# Nanobody substitutions against a Bacteroidota anti-sigma factor antagonist

An isoleucine on a helix of the target, an anti-sigma factor antagonist from a Bacteroidota bacterium, meets three side chains of the starting nanobody at once. Around it lie other helical residues, many of them hydrophobic, and a largely polar loop. All structures and binding effects described here are computed, not measured.

Target sequence: MSFNPDLNMTYSQEQHGKVLVFRLEGSLMGDTTQQQFKETLLRLLDAGQKNFILDMSAVRNVNSSGLGSLITLFSRTRSAGGEFILAALPANVRNLLHITRLDTVFTIKESVAEALQSVQ

Starting nanobody: EVQLAESGGGLVEPGGSLRLSCAASGRTSSTFFTGWGRQAPGKQRELVATIFDVGFTKYVDSVKGRFTISRDNAKNTVYLQMNSLKPEDTAVYYCNAFRVDRGSLAPLSWGQGTQVTVSS

In silico complex, binder last:
């Protein structure tokens, strides 16, 4: 009963061939689960996973900490020769990426299905 | 509260170089990114270079490869090294600092601007 989707995030993962899809829920506001998510993806990248899709359809809020984690994960994935894709952005997150000019940096797809097609 | 002071503008010949400085003072711990924007006569202000707290940098295509943004944390100063300057780079250059909170971009401060003129 301690999950607050306005302050906390949770996530799950599914393997789709060589692509790992993470489903995010709640808010990327710098909580412990967000840090564990970032560390998990970095470990997977170090272990050879190259392609990640983030399903962001259930994300409520993102602050500087959340955005910084996304930037770090994007940069590290691209440096390793992989793809890091944001899918199904809610309107508020899409607007945040526009006003920060990160919409020209991230690979963004309208759906997980579209994102899967782009990397398979 | 963050205060920003720009310096380093001037008149330069095409192909020349200038280094702009943005000295920050006051409460700098909440800054998410610092950017250099410019506004040419009759045009809208555009953000041309950005450095995020996590160290990620971003440039618009028109300055990529010619401009370099960097940060000296000991001096609380962000620099814009401008090389291979063109007449099209003539503008007032502004330093901006921003924070992201719950998907909103909150400007922390604006500088007064510094004029860069590239002679034709």
């Amino acid at each position: 009963m301690s999950f607050n989707p306005d302050l906390n995030m949770t996530y799950s993962q599914e393997q789709h061939g060589k692509v790992l899809v993470f489903r995010l829920e709640g808010s990327l506001m710098g909580d412990t689960t967000q840090q564990q998510f970032k560390e998990t993806l970095l470990r997977l990248l170090d272990a050879g996973q190259k392609n990640f899709i983030l399903d962001m359809s259930a994300v409520r809020n993102v602050n500087s900490s959340g955005l910084g984690s996304l930037i770090t994960l994007f940069s590290r994935t691209r440096s390793a020769g992989g793809e890091f894709i944001l899918a199904a952005l809610p309107a508020n997150v899409r607007n945040l990426l526009h006003i920060t000019r990160l919409d020209t940096v991230f690979t963004i797809k309208e759906s997980v299905a579209e994102a899967l097609q782009s990397v398979q | 509260e963050v205060q920003l002071a720009e310096s380093g503008g001037g008149l330069v010949e095409p192909g020349g170089s200038l280094r702009l400085s943005c000295a920050a003072s006051g409460r700098t711990s909440s800054t998410f990114f610092t950017g250099w924007g410019r506004q040419a006569p009759g045009k809208q202000r555009e953000l041309v270079a950005t450095i995020f707290d996590v160290g990620f940098t971003k440039y618009v295509d028109s300055v990529k490869g010619r401009f370099t943004i960097s940060r000296d944390n000991a001096k609380n100063t962000v620099y814009l090294q401008m090389n291979s300057l063109k007449p099209e780079d003539t503008a007032v250059y502004y330093c901006n600092a921003f924070r992201v909170d719950r998907g909103s971009l909150a400007p922390l401060s604006w500088g007064q601007g510094t004029q860069v003129t590239v002679s034709s």

The isoleucine is target Ile71. Numbering runs sequentially along each chain and follows no antibody scheme. Each step tests one binder substitution against the parent sequence, the best design up to that point.

## 1. Phe56Val

Binder Phe56, in CDR2, rests against target Ile71, Phe74 and Val105. With valine in its place, predicted binding is weaker, and no reliable pose emerges. Valine is probably too short to span the hydrophobic patch that the ring covers.

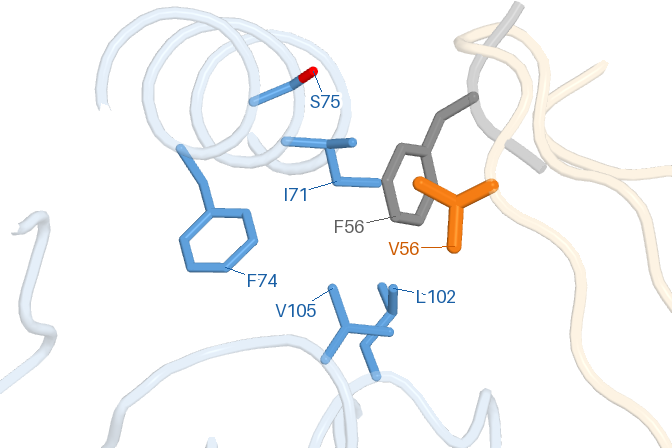
Phe56Val near target Ile71, Phe74 and Val105, with the old side chain in gray, the new one in orange and target residues in blue. Throughout, dashed lines are the polar contacts of just the one model drawn; the text goes by what most predictions agree on, which may be fewer bonds.

## 2. Asp101Trp

In CDR3, binder Asp101 only grazes target Val62 and Asn63. The predicted effect of tryptophan is negative. The complex cannot be placed with confidence, and the sparse original contacts do not explain the loss.

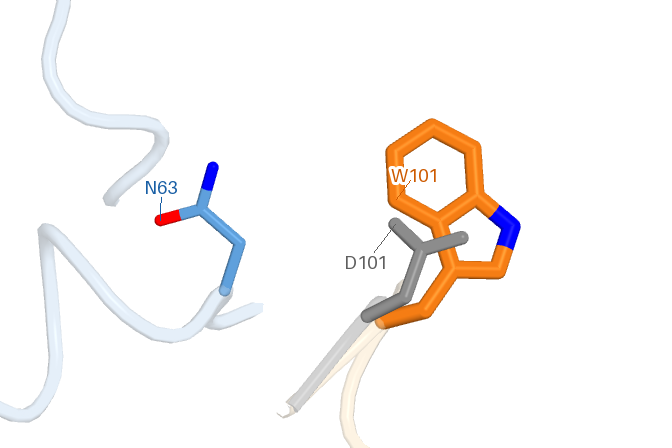
Asp101Trp beside target Asn63.

## 3. Val54Tyr

Binder Val54, in CDR2, sits against Gly68 and Ile71 on the target helix. The tyrosine variant is predicted to bind far worse and has no dependable pose. Because a glycine lets its neighbor approach the helix closely, there may be little room for a ring.

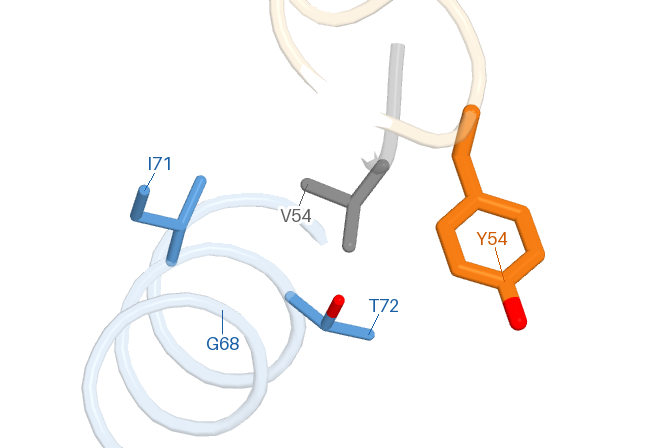
Val54Tyr laid onto the parent pose, with target Gly68, Ile71 and Thr72.

## 4. Gly103Arg

Binder Gly103, in CDR3, makes a backbone-to-backbone hydrogen bond with target Val62. Arginine sharply reduces predicted binding and leaves the pose uncertain. A long, positively charged side chain may be hard to accommodate where the two backbones meet.

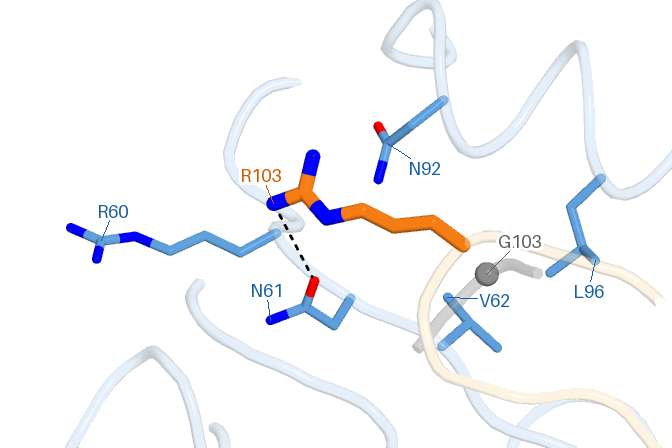
Gly103Arg with target Arg60, Asn61, Val62, Asn92 and Leu96.

## 5. Gly103Ile

Isoleucine now replaces the same binder glycine, the backbone partner of target Val62. Predicted binding is much weaker, again without a trustworthy pose. Isoleucine branches next to the backbone, which could restrict the loop's shape, and its side chain cannot hydrogen-bond to nearby polar groups.

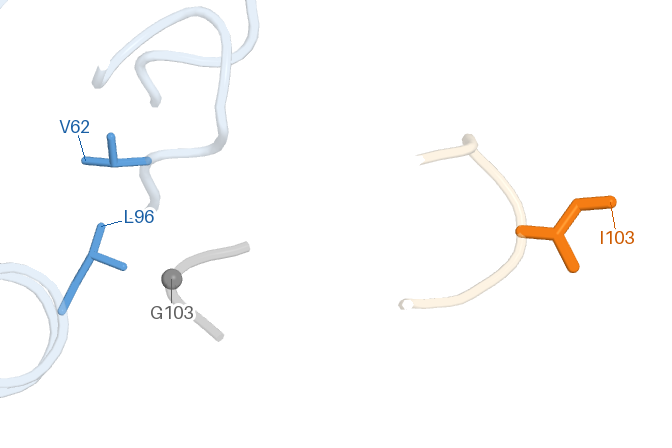
Gly103Ile laid onto the parent pose, with target Val62 and Leu96.

## 6. Val54Asn

Asparagine takes the place of binder Val54 against target Gly68 and Ile71. The predicted effect is strongly negative, and the binder finds no well-defined position. Although fairly small, asparagine lacks valine's branched shape, and its flat, polar amide probably fits this surface poorly.

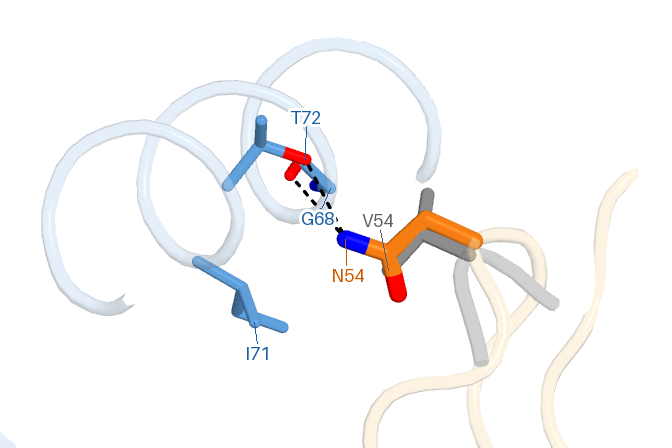
Val54Asn with target Gly68, Ile71 and Thr72.

## 7. Lys58Leu

Binder Lys58, in CDR2, hydrogen-bonds to target Thr104 and lies against target Val105. With leucine, predicted binding is greatly improved, and this variant becomes the parent sequence. Leu58 gives up the hydrogen bond, keeps the contact with target Val105 and adds one with target Arg101. It plausibly fits against the valine and the arginine's aliphatic stem, while removing a positive charge from the arginine's vicinity.

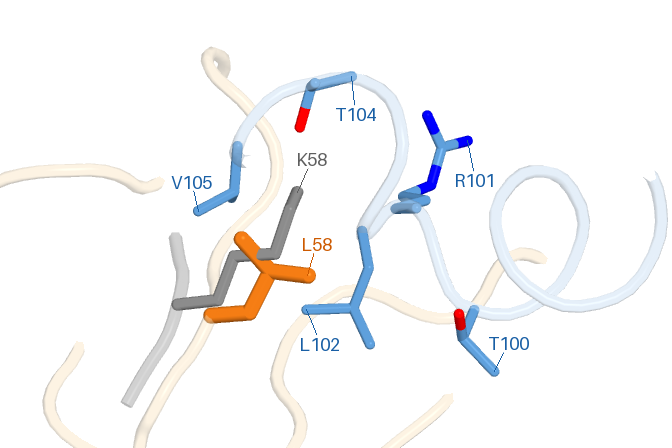
Lys58Leu with target Thr100, Arg101, Leu102, Thr104 and Val105.

## 8. Val54Thr

In the Leu58 parent sequence, threonine replaces binder Val54 at its contact with target Gly68 and Ile71. This variant is predicted to bind far worse. The pose shifts: Thr54 hydrogen-bonds to the backbone of target Ile99, and binder Leu105 loses its contact with that residue. Since threonine and valine are close in shape, the loss may reflect this alternative pose more than a poor local fit.

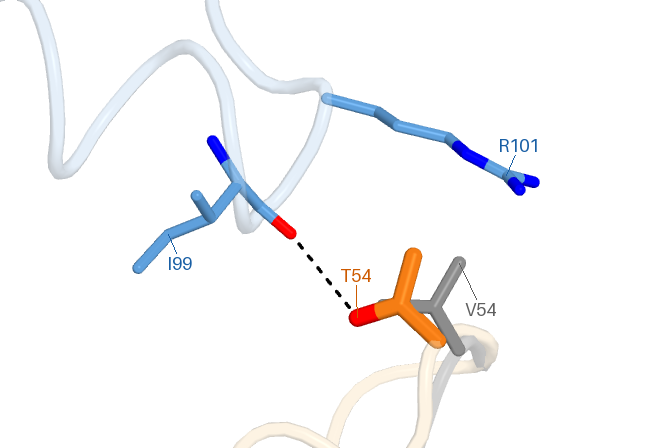
Val54Thr with the old binder laid onto the new pose, showing target Ile99 and Arg101.

## 9. Asp101Asn

Binder Asp101 makes only glancing contact with target Asn63 in the current parent sequence. Asparagine leaves predicted binding essentially unchanged and is not carried forward. It merely brushes target Val62, which suggests that the negative charge contributes little here.

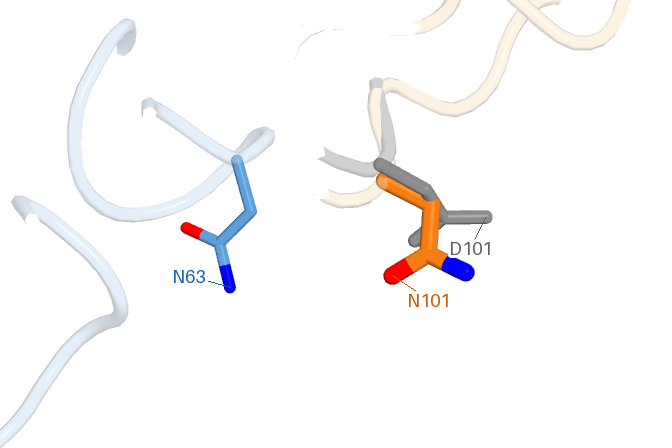
Asp101Asn beside target Asn63.

## 10. Leu58Tyr

Binder Leu58 lies against target Arg101 and Val105. Predicted binding is reduced with tyrosine. The ring keeps both partners, and binder Leu47 and Phe98 gain contacts with target Arg101 and Thr100, respectively. However, binder Val54 loses target Gly68 and Ile71, so the larger side chain may ease CDR2 away from that helix.

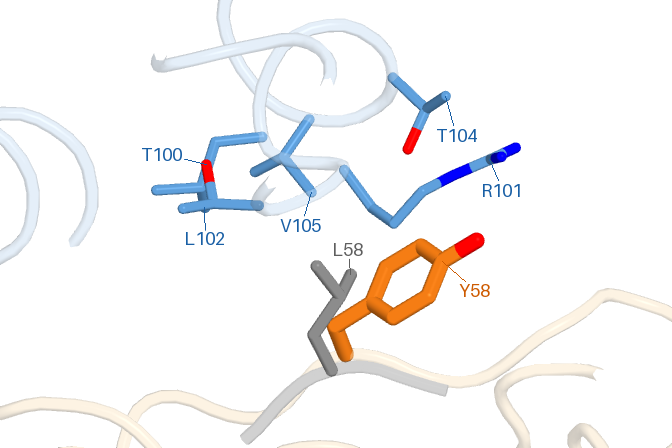
Leu58Tyr with target Thr100, Arg101, Leu102, Thr104 and Val105.

## 11. Leu58Thr

Threonine is substituted for binder Leu58, next to target Arg101 and Val105. The predicted effect is negative. Thr58 only skims target Thr100, Arg101, Leu102 and Val105. Binder Phe33 gains a contact with target Thr100, while binder Val54 loses target Gly68. Threonine seems too short to fill the space that leucine occupies.

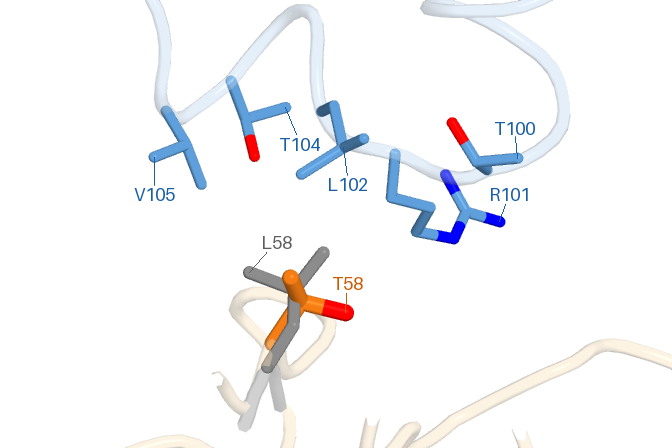
Leu58Thr with target Thr100, Arg101, Leu102, Thr104 and Val105.

## 12. Val100Pro

Binder Val100, in CDR3, contacts target Asn63, Ser64 and Leu96, and its backbone hydrogen-bonds to Ser64. The proline variant is predicted to bind worse. It keeps the packing, and binder Phe52 gains a contact with target Thr100, but the hydrogen bonds to target Ser64 disappear, as does that between binder Gly103 and target Val62. Proline has no backbone NH and constrains the chain, which likely disrupts the pairing of the two backbones.

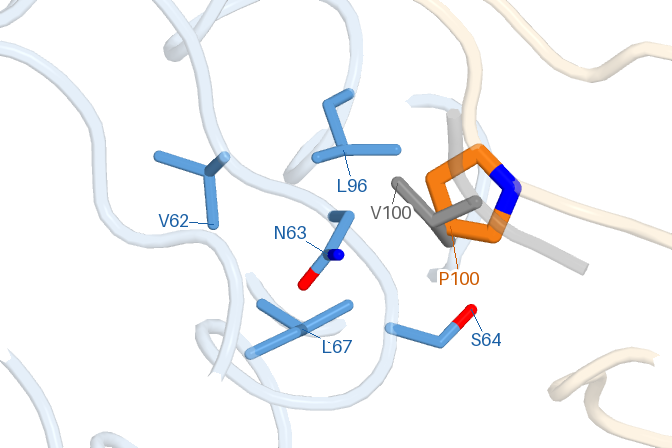
Val100Pro with target Val62, Asn63, Ser64, Leu67 and Leu96.

## 13. Leu58Ser

Serine replaces binder Leu58 at the contact with target Arg101 and Val105. Predicted binding is much weaker. Ser58 scarcely reaches target Thr100, Arg101 or Val105, and binder Val54 again loses target Gly68. New contacts of binder Phe33 with target Thr100 and binder Val100 with target Leu67 do not compensate. The decline from leucine through threonine to serine suggests a need for nonpolar bulk.

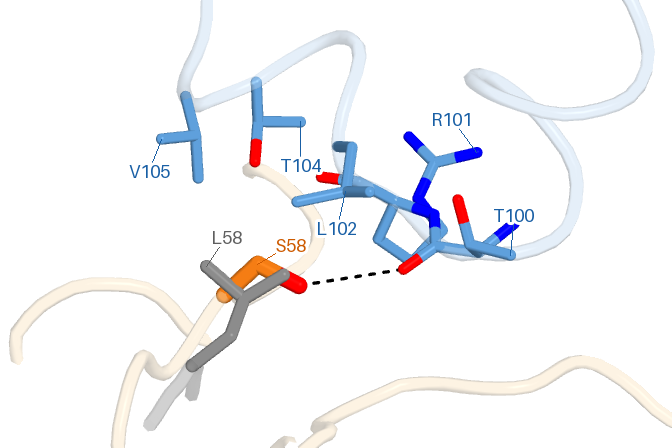
Leu58Ser with target Thr100, Arg101, Leu102, Thr104 and Val105.

## 14. Leu105Arg

Binder Leu105, in CDR3, rests on target Ile99. Arginine has a large negative predicted effect. The pose shifts, and the new side chain finds no lasting partner on the target. Exchanging a hydrophobic contact for a charge probably loosens this part of the interface.

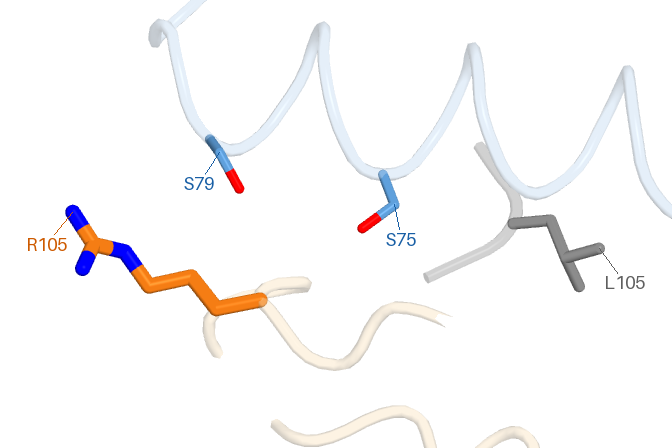
Leu105Arg with the old binder laid onto the new pose, showing target Ser75 and Ser79.

## 15. Val100Lys

Lysine replaces binder Val100, which touches target Asn63, Ser64 and Leu96 and hydrogen-bonds to Ser64 through its backbone. The variant is predicted to bind far worse, with no credible pose. Lysine retains the backbone NH, so the likelier difficulty is its length and charge beside target Leu96.

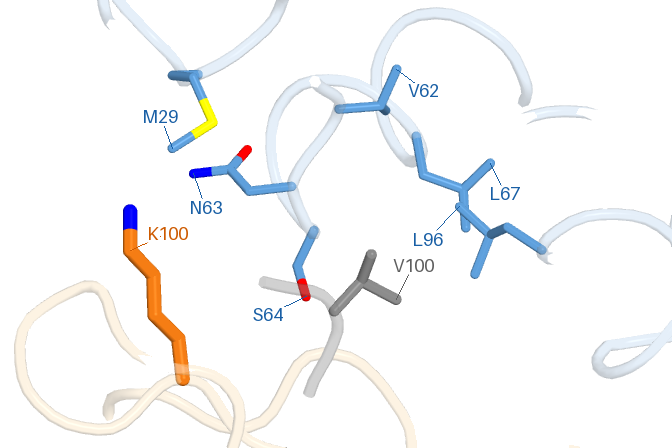
Val100Lys laid onto the parent pose, with target Met29, Val62, Asn63, Ser64, Leu67 and Leu96.

## 16. Gly103Asn

Asparagine replaces binder Gly103, whose backbone pairs with that of target Val62. Predicted binding is stronger, and the variant becomes the parent sequence. Asn103 preserves the pairing, adds hydrogen bonds to the backbone of target Arg60 and Val62, and lies against target Asn61 and Asn92. Binder Val100 no longer packs against target Ser64, though its hydrogen bonds remain. Unlike arginine or isoleucine, this short amide appears to match the loop's exposed backbone groups, and asparagine also tolerates many conformations typical of glycine.

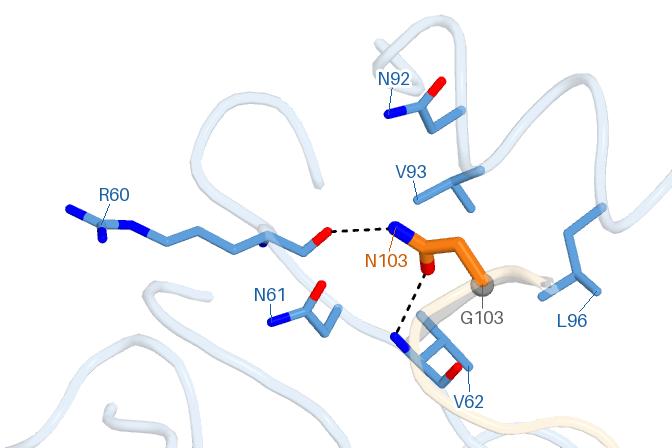
Gly103Asn with target Arg60, Asn61, Val62, Asn92, Val93 and Leu96.

## 17. Val100Ile

Binder Val100 now contacts target Asn63, Leu67 and Leu96, alongside its backbone hydrogen bonds to target Ser64. With isoleucine, predicted binding is about the same, and the parent sequence stays. Ile100 keeps those bonds and lies against target Asn63, Ser64 and Leu96. Binder Val60 gains a contact with target Arg101, while binder Leu105 loses target Ile99. Either branched hydrophobic residue seems to fit.

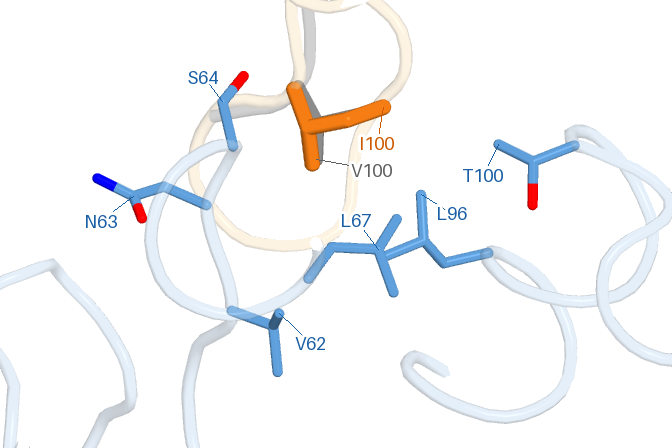
Val100Ile with target Val62, Asn63, Ser64, Leu67, Leu96 and Thr100.

## 18. Val54Thr

Threonine again replaces binder Val54 against target Gly68 and Ile71, this time with Asn103 present. The predicted effect is neutral, and valine is retained. Thr54 keeps both contacts, and binder Phe56 gains one with target Phe74. The parent sequence differs from that of step 8 only at position 103, so the added hydrogen bonds there may steady the pose enough to tolerate a polar residue of valine's shape.

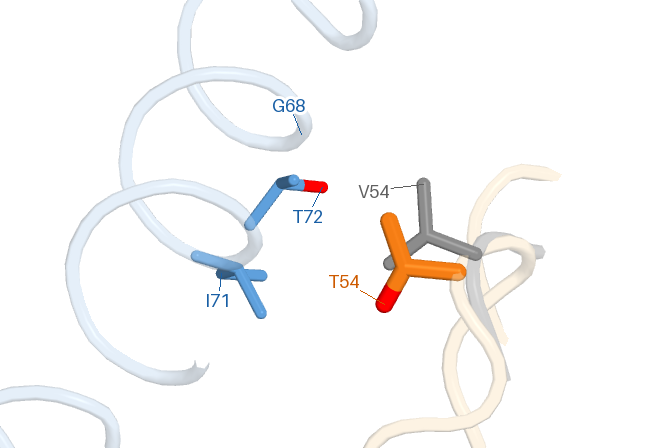
Val54Thr with target Gly68, Ile71 and Thr72.

## The final design and what the target favors

The best design is Lys58Leu+Gly103Asn. It is predicted to bind far better than the starting nanobody, with moderate confidence in the modelled interface.

Final nanobody: EVQLAESGGGLVEPGGSLRLSCAASGRTSSTFFTGWGRQAPGKQRELVATIFDVGFTLYVDSVKGRFTISRDNAKNTVYLQMNSLKPEDTAVYYCNAFRVDRNSLAPLSWGQGTQVTVSS

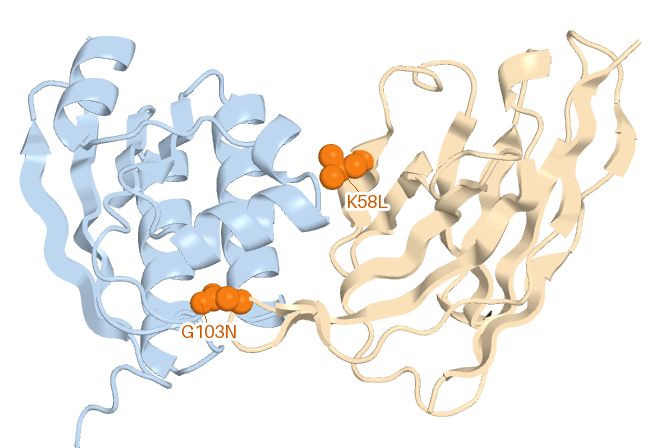
The final complex, with the target in pale blue, the binder in pale orange and the side chains of Lys58Leu+Gly103Asn as orange spheres.

On the target's helical face, the predictions favor hydrophobic side chains of matched size. Binder Phe52 and Phe56 both meet target Ile71 and extend to target Leu102 and Val105, respectively, while binder Phe32 covers target Ser64, Leu67 and Gly68. Of these rings, only Phe56 is tested, and it is preferred to valine. Binder position 54 suits a small branched residue over target Gly68: valine is the safer choice, and threonine is tolerated only alongside Asn103. Against target Arg101 and Val105, leucine at binder position 58 is favored over charged, aromatic and small polar alternatives.

Along the target loop from Arg60 to the start of the helix at Ser64, the predictions favor backbone hydrogen bonding. This calls for valine or isoleucine at binder position 100, with its NH available, and asparagine at 103. Binder position 101 accepts aspartate or asparagine, and leucine at 105 supplies a hydrophobic partner for target Ile99.

The computed results argue against large rings at binder positions 54 and 101, asparagine at 54, proline at 100, isoleucine at 103, and long, positively charged side chains at 58, 100, 103 and 105.